A glutamate near the end of a short helix gives this site much of its character: it offers negative charge at the edge of a surface that is otherwise a mix of greasy and polar patches. Beside it run a glycine-containing turn, a loop carrying an exposed phenylalanine, and a strand with a valine and a glutamine. The target was a Peptidase A2 domain-containing protein from Chloroflexota, and the binder was a 94-residue minibinder. All structures and outcomes described here were computed, not measured; they come from predicted complexes judged at the binding interface.

Target sequence: MGTFSVALHVGDIAGGQFVQVEALVDTGSSDTVLPREILEGLGITAVDRFAYSLADETVVEYDVGEARLRLDGRERTTQVVFGPQGVTPLLGATTLQLFHLGVDPLQEQLVPVTGLLKLAQRAVSGKAIGS
Starting binder sequence: SRRFESGDGLVVQRHKGGIIFSKEIDGRTRQAILVGRSVYLWDDDENALVLLTDEESELYQEVMSILDDYDLENLSDDEAIAIGNRIIDAAARQ

The two are predicted to dock like this:
């Protein structure tokens, strides 16, 4: 169970209308989960299907699609899970990483985080670059 | 999904799960979405369409009364236009 909720705006990837949902921040969920009726109401269609392990360890397959999300003053297109009708929206770990956000559980808020790139830099007039 | 426009400028987009309404009034775009019996209205503070939830408000009661006049699972295009205009007009009076 997440610790707090945030406003999340959801729209079609072609641009258009954004609908606000209150999403529970849940780093225990891989993907962001949205009520199927909201995604379908925005004209978003499923493009794939994956298995997910639920909190009770039951494995269930869900449809997935692509949505434009607005969060923390930014917009990104990302995969979303077509959850059951009326499901509590969940803001998942992959979406947080995409927006470069982490969770401050004491302040119950999202905070910026630094991304990781394991890019090696090359020496110009010397020995080969280590990884 | 289908997009069409009424003679009075209401743009209607019908999708499998809902209907999106848009209309230009006095240089402002007014928007609403109908999903089942849920209505989302443009909220300037949120910069998004927000679910209409205050069941005691006159707006909520008027919108639900509008929806009650129609069979929402079997709407004609003319009925969709009528619903959209009535919802947008009700919201604009607030």

In the starting model, binder strand 6 ran along target residues Q17 to Q20, pairing backbone to backbone through L49. Binder H15, K16 and G17 sat by the helix end and turn, from E40 to G43. Each round below tested a replacement on the baseline, meaning the best design so far.

The first round took S57->P, in the binder's first helix. S57 had no steady contact with the target. Predicted affinity increased relative to the baseline, so P57 was carried forward. The proline did not touch the target either, so the interface contacts do not explain the gain.

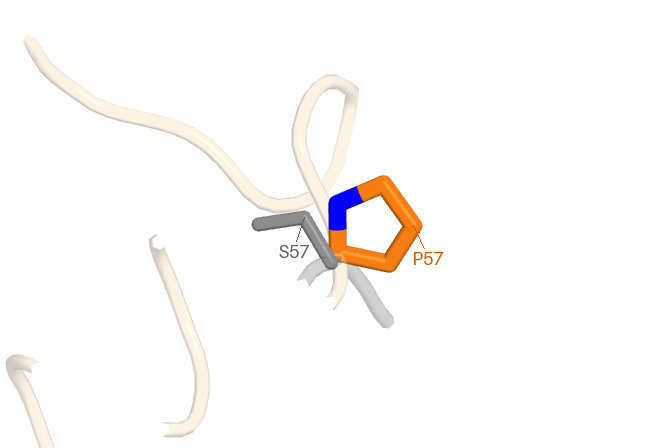
Close-up of S57->P, with the old side chain in gray and the new one in orange; target residues are blue in these close-ups, but none lies close enough to be drawn here. Here and below, any dashes link polar atoms that lie close in one sampled model; the text goes by what most predictions agree on, which may be fewer bonds.

The next replacement was G17->N, in the loop facing the target's helix. G17 made only slight contact with target E37, E40 and G41. With asparagine there, the target was predicted to be bound better than by the baseline, and N17 was kept. The new side chain packed against E40 and hydrogen-bonded to it, probably because a polar amide suits a charged neighbor better than a bare glycine does.

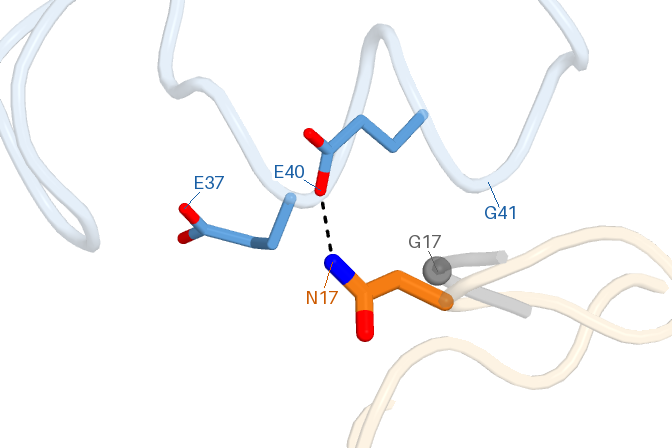
Close-up of G17->N, with target residues E37, E40 and G41.

L49->A came next, in strand 6. L49 packed on target V19, while its backbone hydrogen-bonded with the backbones of F18 and Q20. With alanine, the predicted association seemed to deteriorate badly, and L49 stayed. The model gave no reliable placement for the variant, so its contacts cannot be read; loss of hydrophobic bulk is a plausible cause.

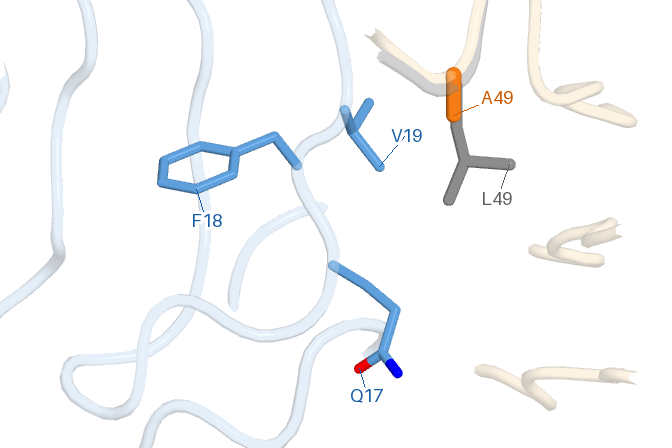
Close-up of L49->A, laid onto the earlier design's pose, with target residues Q17, F18 and V19.

One position earlier in the same strand, A48->N was tried. A48 rested on target H9 and F18. Set against the baseline, the variant's predicted binding was far inferior, and A48 was retained. No dependable pose emerged, but a larger, polar side chain may be poorly suited to the space beside F18.

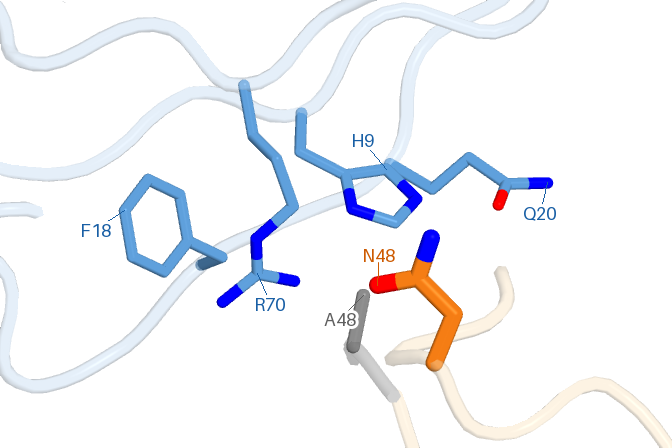
Close-up of A48->N, laid onto the earlier design's pose, with target residues H9, F18, Q20 and R70.

The following round returned to the loop with N17->A. In the baseline, N17 packed on target E40 and hydrogen-bonded to it. Predicted affinity decreased relative to the baseline, so asparagine remained. A17 still packed on E40 but could not make the side-chain hydrogen bond, whose loss is the likely reason.

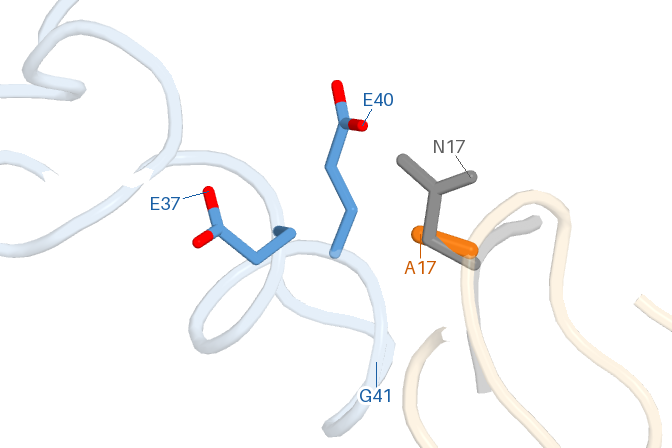
Close-up of N17->A, with target residues E37, E40 and G41.

Its neighbor was changed in K16->E. K16 packed on target E40 and formed a salt bridge with it. The variant was predicted to bind the target worse than the baseline did, and lysine was kept. The replacement put a negative charge close to the negative E40, so an attraction had probably become a repulsion.

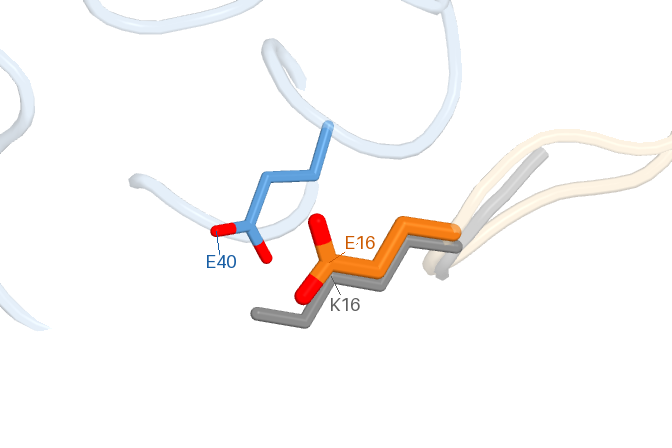
Close-up of K16->E, with target residue E40.

E46->R then reversed the charge in the loop leading into strand 6. E46 packed on target Q20. With arginine, the predicted association seemed to deteriorate severely, and E46 stayed in the baseline. The model did not settle on a trustworthy pose, so no contact explains the drop; the change in both charge and size may have mattered.

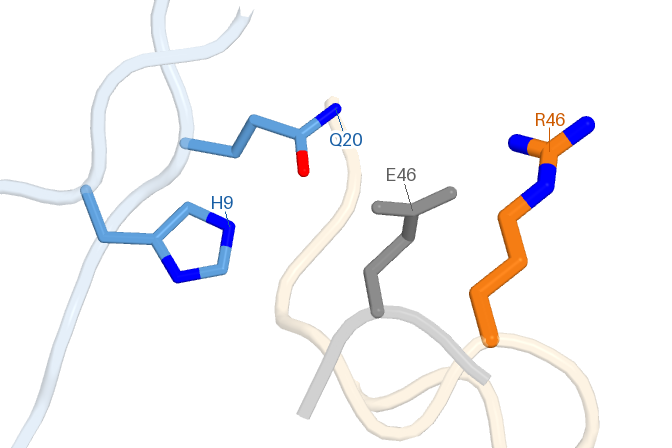
Close-up of E46->R, laid onto the earlier design's pose, with target residues H9 and Q20.

In strand 3, I20->F exchanged one hydrophobic side chain for a larger, aromatic one. I20 packed on target Q17. Compared with the baseline, the variant was predicted to be a far inferior binder, and I20 was retained. F20 still packed on Q17, so the listed contact does not account for the loss; the added bulk may have been hard to accommodate.

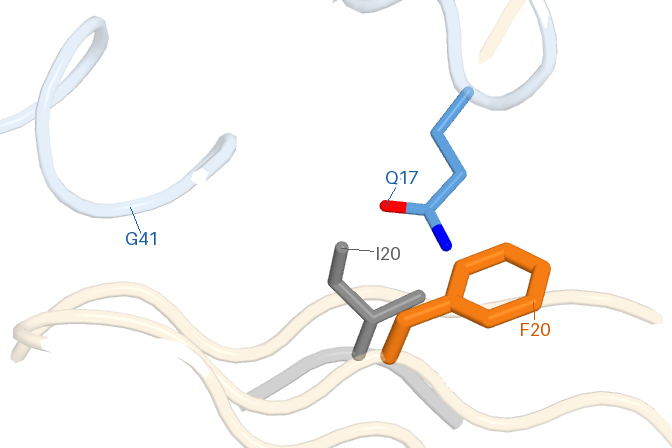
Close-up of I20->F, with target residues Q17 and G41.

Strand 4 was tested with I33->R. I33 lay at the margin of contact with target V19, G41 and L42. Predicted affinity fell far below that of the baseline, and I33 stayed. The variant had no reliable pose. A charged side chain near V19 and L42 would probably be unfavorable, since neither can offset its charge.

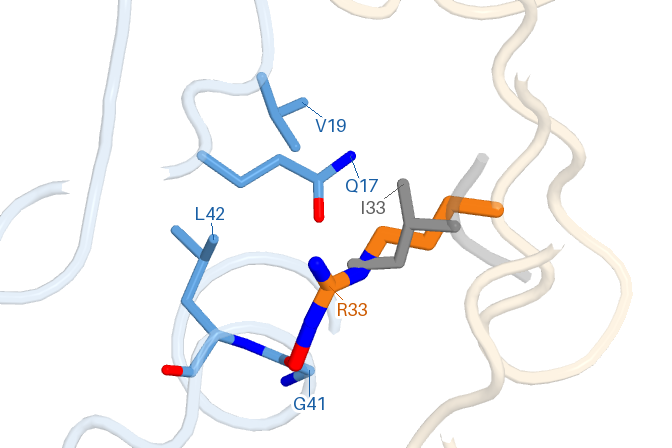
Close-up of I33->R, with target residues Q17, V19, G41 and L42.

A48->V revisited the small residue in strand 6, this time keeping it nonpolar. A48 still rested on target H9 and F18. The target was predicted to be bound much worse than by the baseline, so alanine held its place. Again no clear pose was available, but the added size may have been the problem, as it could also have been with asparagine.

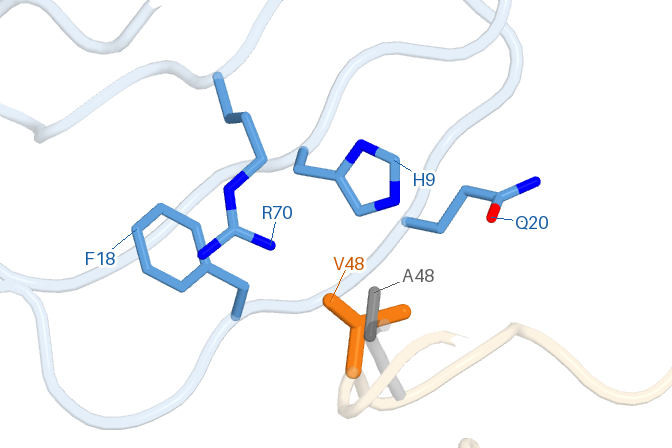
Close-up of A48->V, with target residues H9, F18, Q20 and R70.

K16->A removed the lysine's charge without reversing it. K16 was still packed on target E40 and salt-bridged to it. The predicted association seemed to deteriorate greatly, and K16 was kept. A16 had only marginal contact with E40, consistent with the lost salt bridge and reach. The contacts do not explain why this ranked as a larger loss than the one predicted for glutamate.

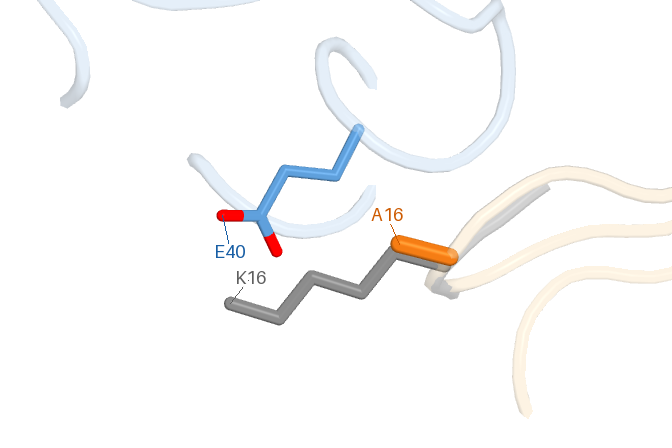
Close-up of K16->A, with target residue E40.

G36->L placed a hydrophobic side chain in the loop after the strand holding I33. G36 had no steady contact with the target. Set against the baseline, the variant was predicted to be superior, and L36 joined P57 and N17 in the design carried forward. L36 packed on target E37 and Q85, so the extra contact surface is a likely contributor, even though N17 no longer packed on E40.

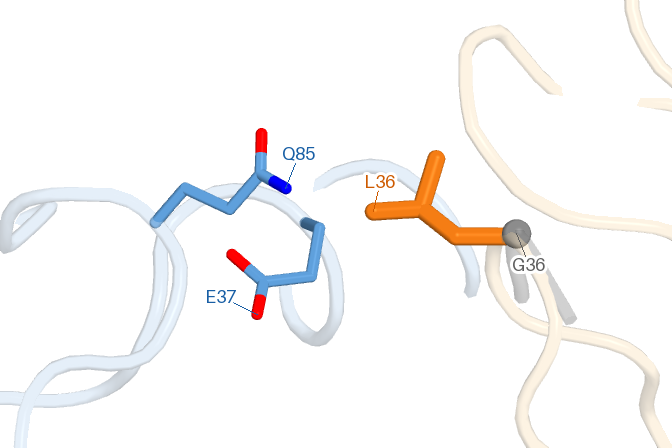
Close-up of G36->L, with target residues E37 and Q85.

With L36 in place, N17->V was tried. N17 now packed on target E37 and kept its hydrogen bond to E40. Predicted affinity decreased relative to the baseline, and asparagine was retained. V17 packed on both E37 and E40 but had no side chain able to hydrogen-bond, the same deficit as A17. Binder H15 also lost its packing on G41.

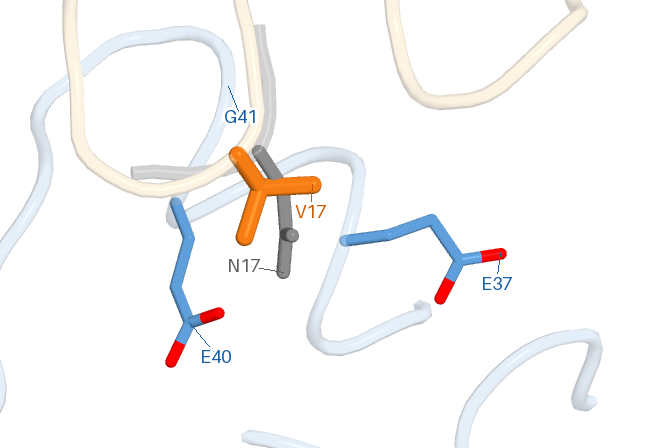
Close-up of N17->V, with target residues E37, E40 and G41.

L49->F returned to the center of strand 6. L49 packed on target F18 and V19, with its backbone paired to F18 and Q20. The target was predicted to be bound about as well as by the baseline, which was left unchanged. F49 kept the backbone pairing and packed on Q17, F18 and V19, but E46 lost its packing on Q20. A large aromatic side chain could apparently stand in for leucine.

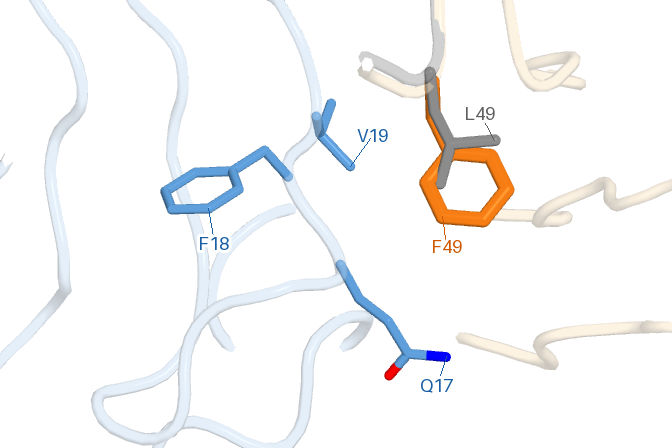
Close-up of L49->F, with target residues Q17, F18 and V19.

The same leucine was then changed in L49->I, with the same baseline contacts to F18, V19 and Q20 at stake. The predicted association seemed to deteriorate sharply, and leucine stayed. Isoleucine is also hydrophobic and similar in size, so neither property explains the result. The variant's pose was too uncertain to show what changed.

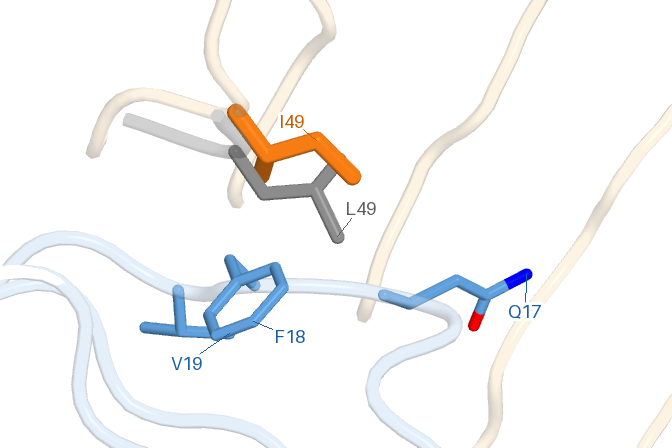
Close-up of L49->I, laid onto the earlier design's pose, with target residues Q17, F18 and V19.

I33->S put a small polar residue in strand 4. In the current baseline, I33 packed on target V19 and L42. The variant's predicted binding was far inferior to the baseline's, and I33 was kept. S33 had no steady contact with the target, and new packing by binder Y40 on I38 did not make up for it. Losing a nonpolar side chain beside V19 and L42 is the probable cause.

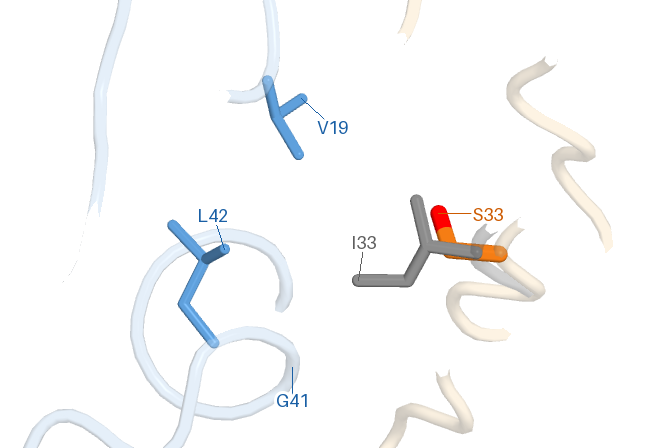
Close-up of I33->S, with target residues V19, G41 and L42.

A48->I tried a still larger nonpolar side chain where A48 packed on target H9 and F18. Predicted affinity dropped far below the baseline's, and alanine was retained. I48 touched more of the target, reaching H9, F18, V19 and Q20. However, E46 and V50 lost their packing on Q20, and N47 lost its backbone hydrogen bond to R70. The larger side chain probably disturbed its neighbors.

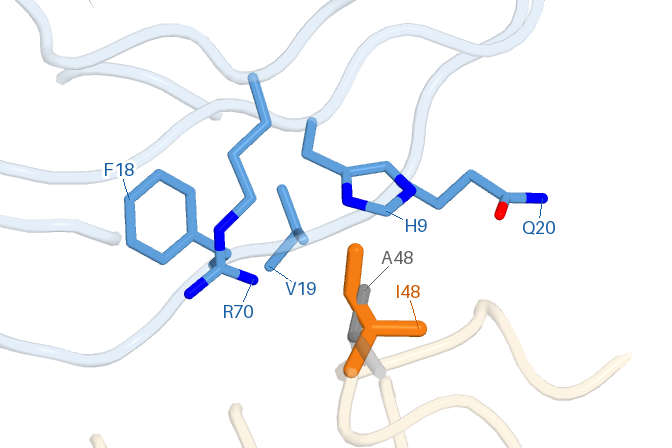
Close-up of A48->I, with target residues H9, F18, V19, Q20 and R70.

Y40->T, in strand 5, replaced an aromatic ring with a small side chain. Y40 packed on target V19. The variant was predicted to bind the target much worse than the baseline did, so tyrosine stayed. There was no dependable pose to inspect, but the loss of the ring's broad surface against V19 is a reasonable suspect.

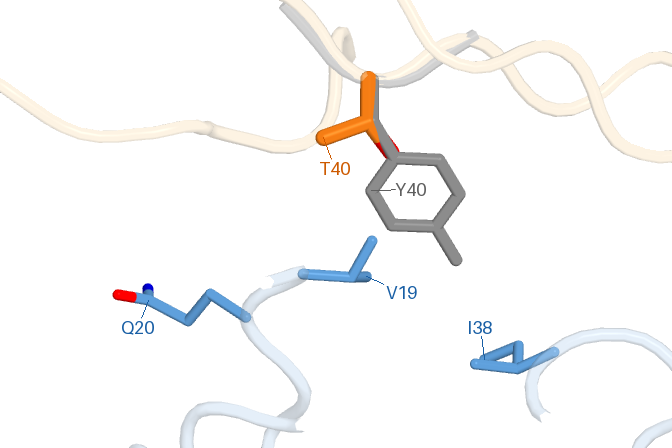
Close-up of Y40->T, laid onto the earlier design's pose, with target residues V19, Q20 and I38.

H15->S addressed the strand 2 residue by the target's turn. H15 packed on target G41, L42 and G43. With serine, the predicted association seemed to deteriorate heavily, and histidine was kept. S15 made no steady contact and the binder's pose shifted, perhaps because the smaller side chain could not fill the same space.

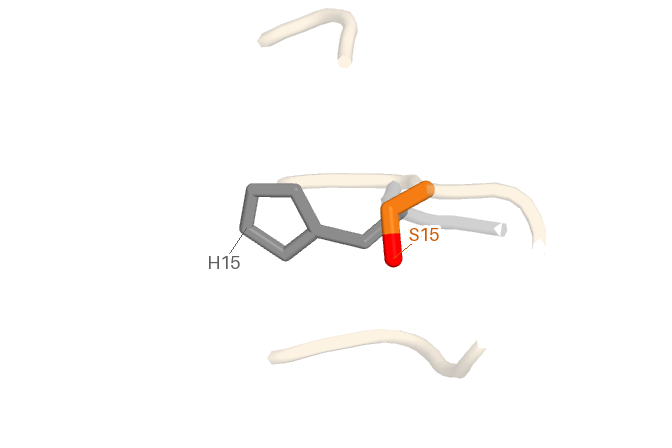
Close-up of H15->S, with the old binder laid onto the new pose and no target residue close enough to be drawn.

The best design overall was therefore the starting binder with S57->P, G17->N and G36->L, and it was predicted to bind far better than the start.

Final binder sequence: SRRFESGDGLVVQRHKNGIIFSKEIDGRTRQAILVLRSVYLWDDDENALVLLTDEEPELYQEVMSILDDYDLENLSDDEAIAIGNRIIDAAARQ

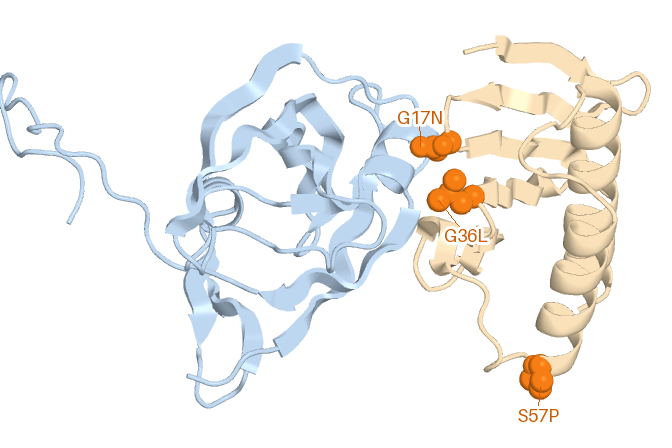
The whole final complex, with the target in pale blue, the binder in pale orange, and the side chains that differ from the start shown as orange spheres.

For this target, the predictions favor a binder that answers the acidic helix end with polar and positive groups. At position 16, lysine's salt bridge with E40 was worth keeping, as both neutral and negative replacements lost ground. At 17, asparagine's hydrogen bond to E40 separated it from glycine, alanine and valine, so packing alone did not seem enough. Nearby, leucine at 36 added useful contact with E37 and Q85, while histidine at 15 was favored over serine beside the turn.

Along the Q17 to Q20 stretch, the predictions favor close strand pairing and careful control of size. Position 48 should stay small, since asparagine, valine and isoleucine all fared far worse than alanine. Position 49 accepted leucine or phenylalanine but not alanine or isoleucine, so being hydrophobic was not sufficient. Isoleucine at 33 should not give way to arginine or serine, and tyrosine at 40 was preferred to threonine near V19. Isoleucine at 20 and glutamate at 46 are also best left alone on present evidence, though only one replacement was tried at each and the reasons remain unclear. Proline at 57 was favored without touching the target, a reminder that a helpful change need not lie at the interface.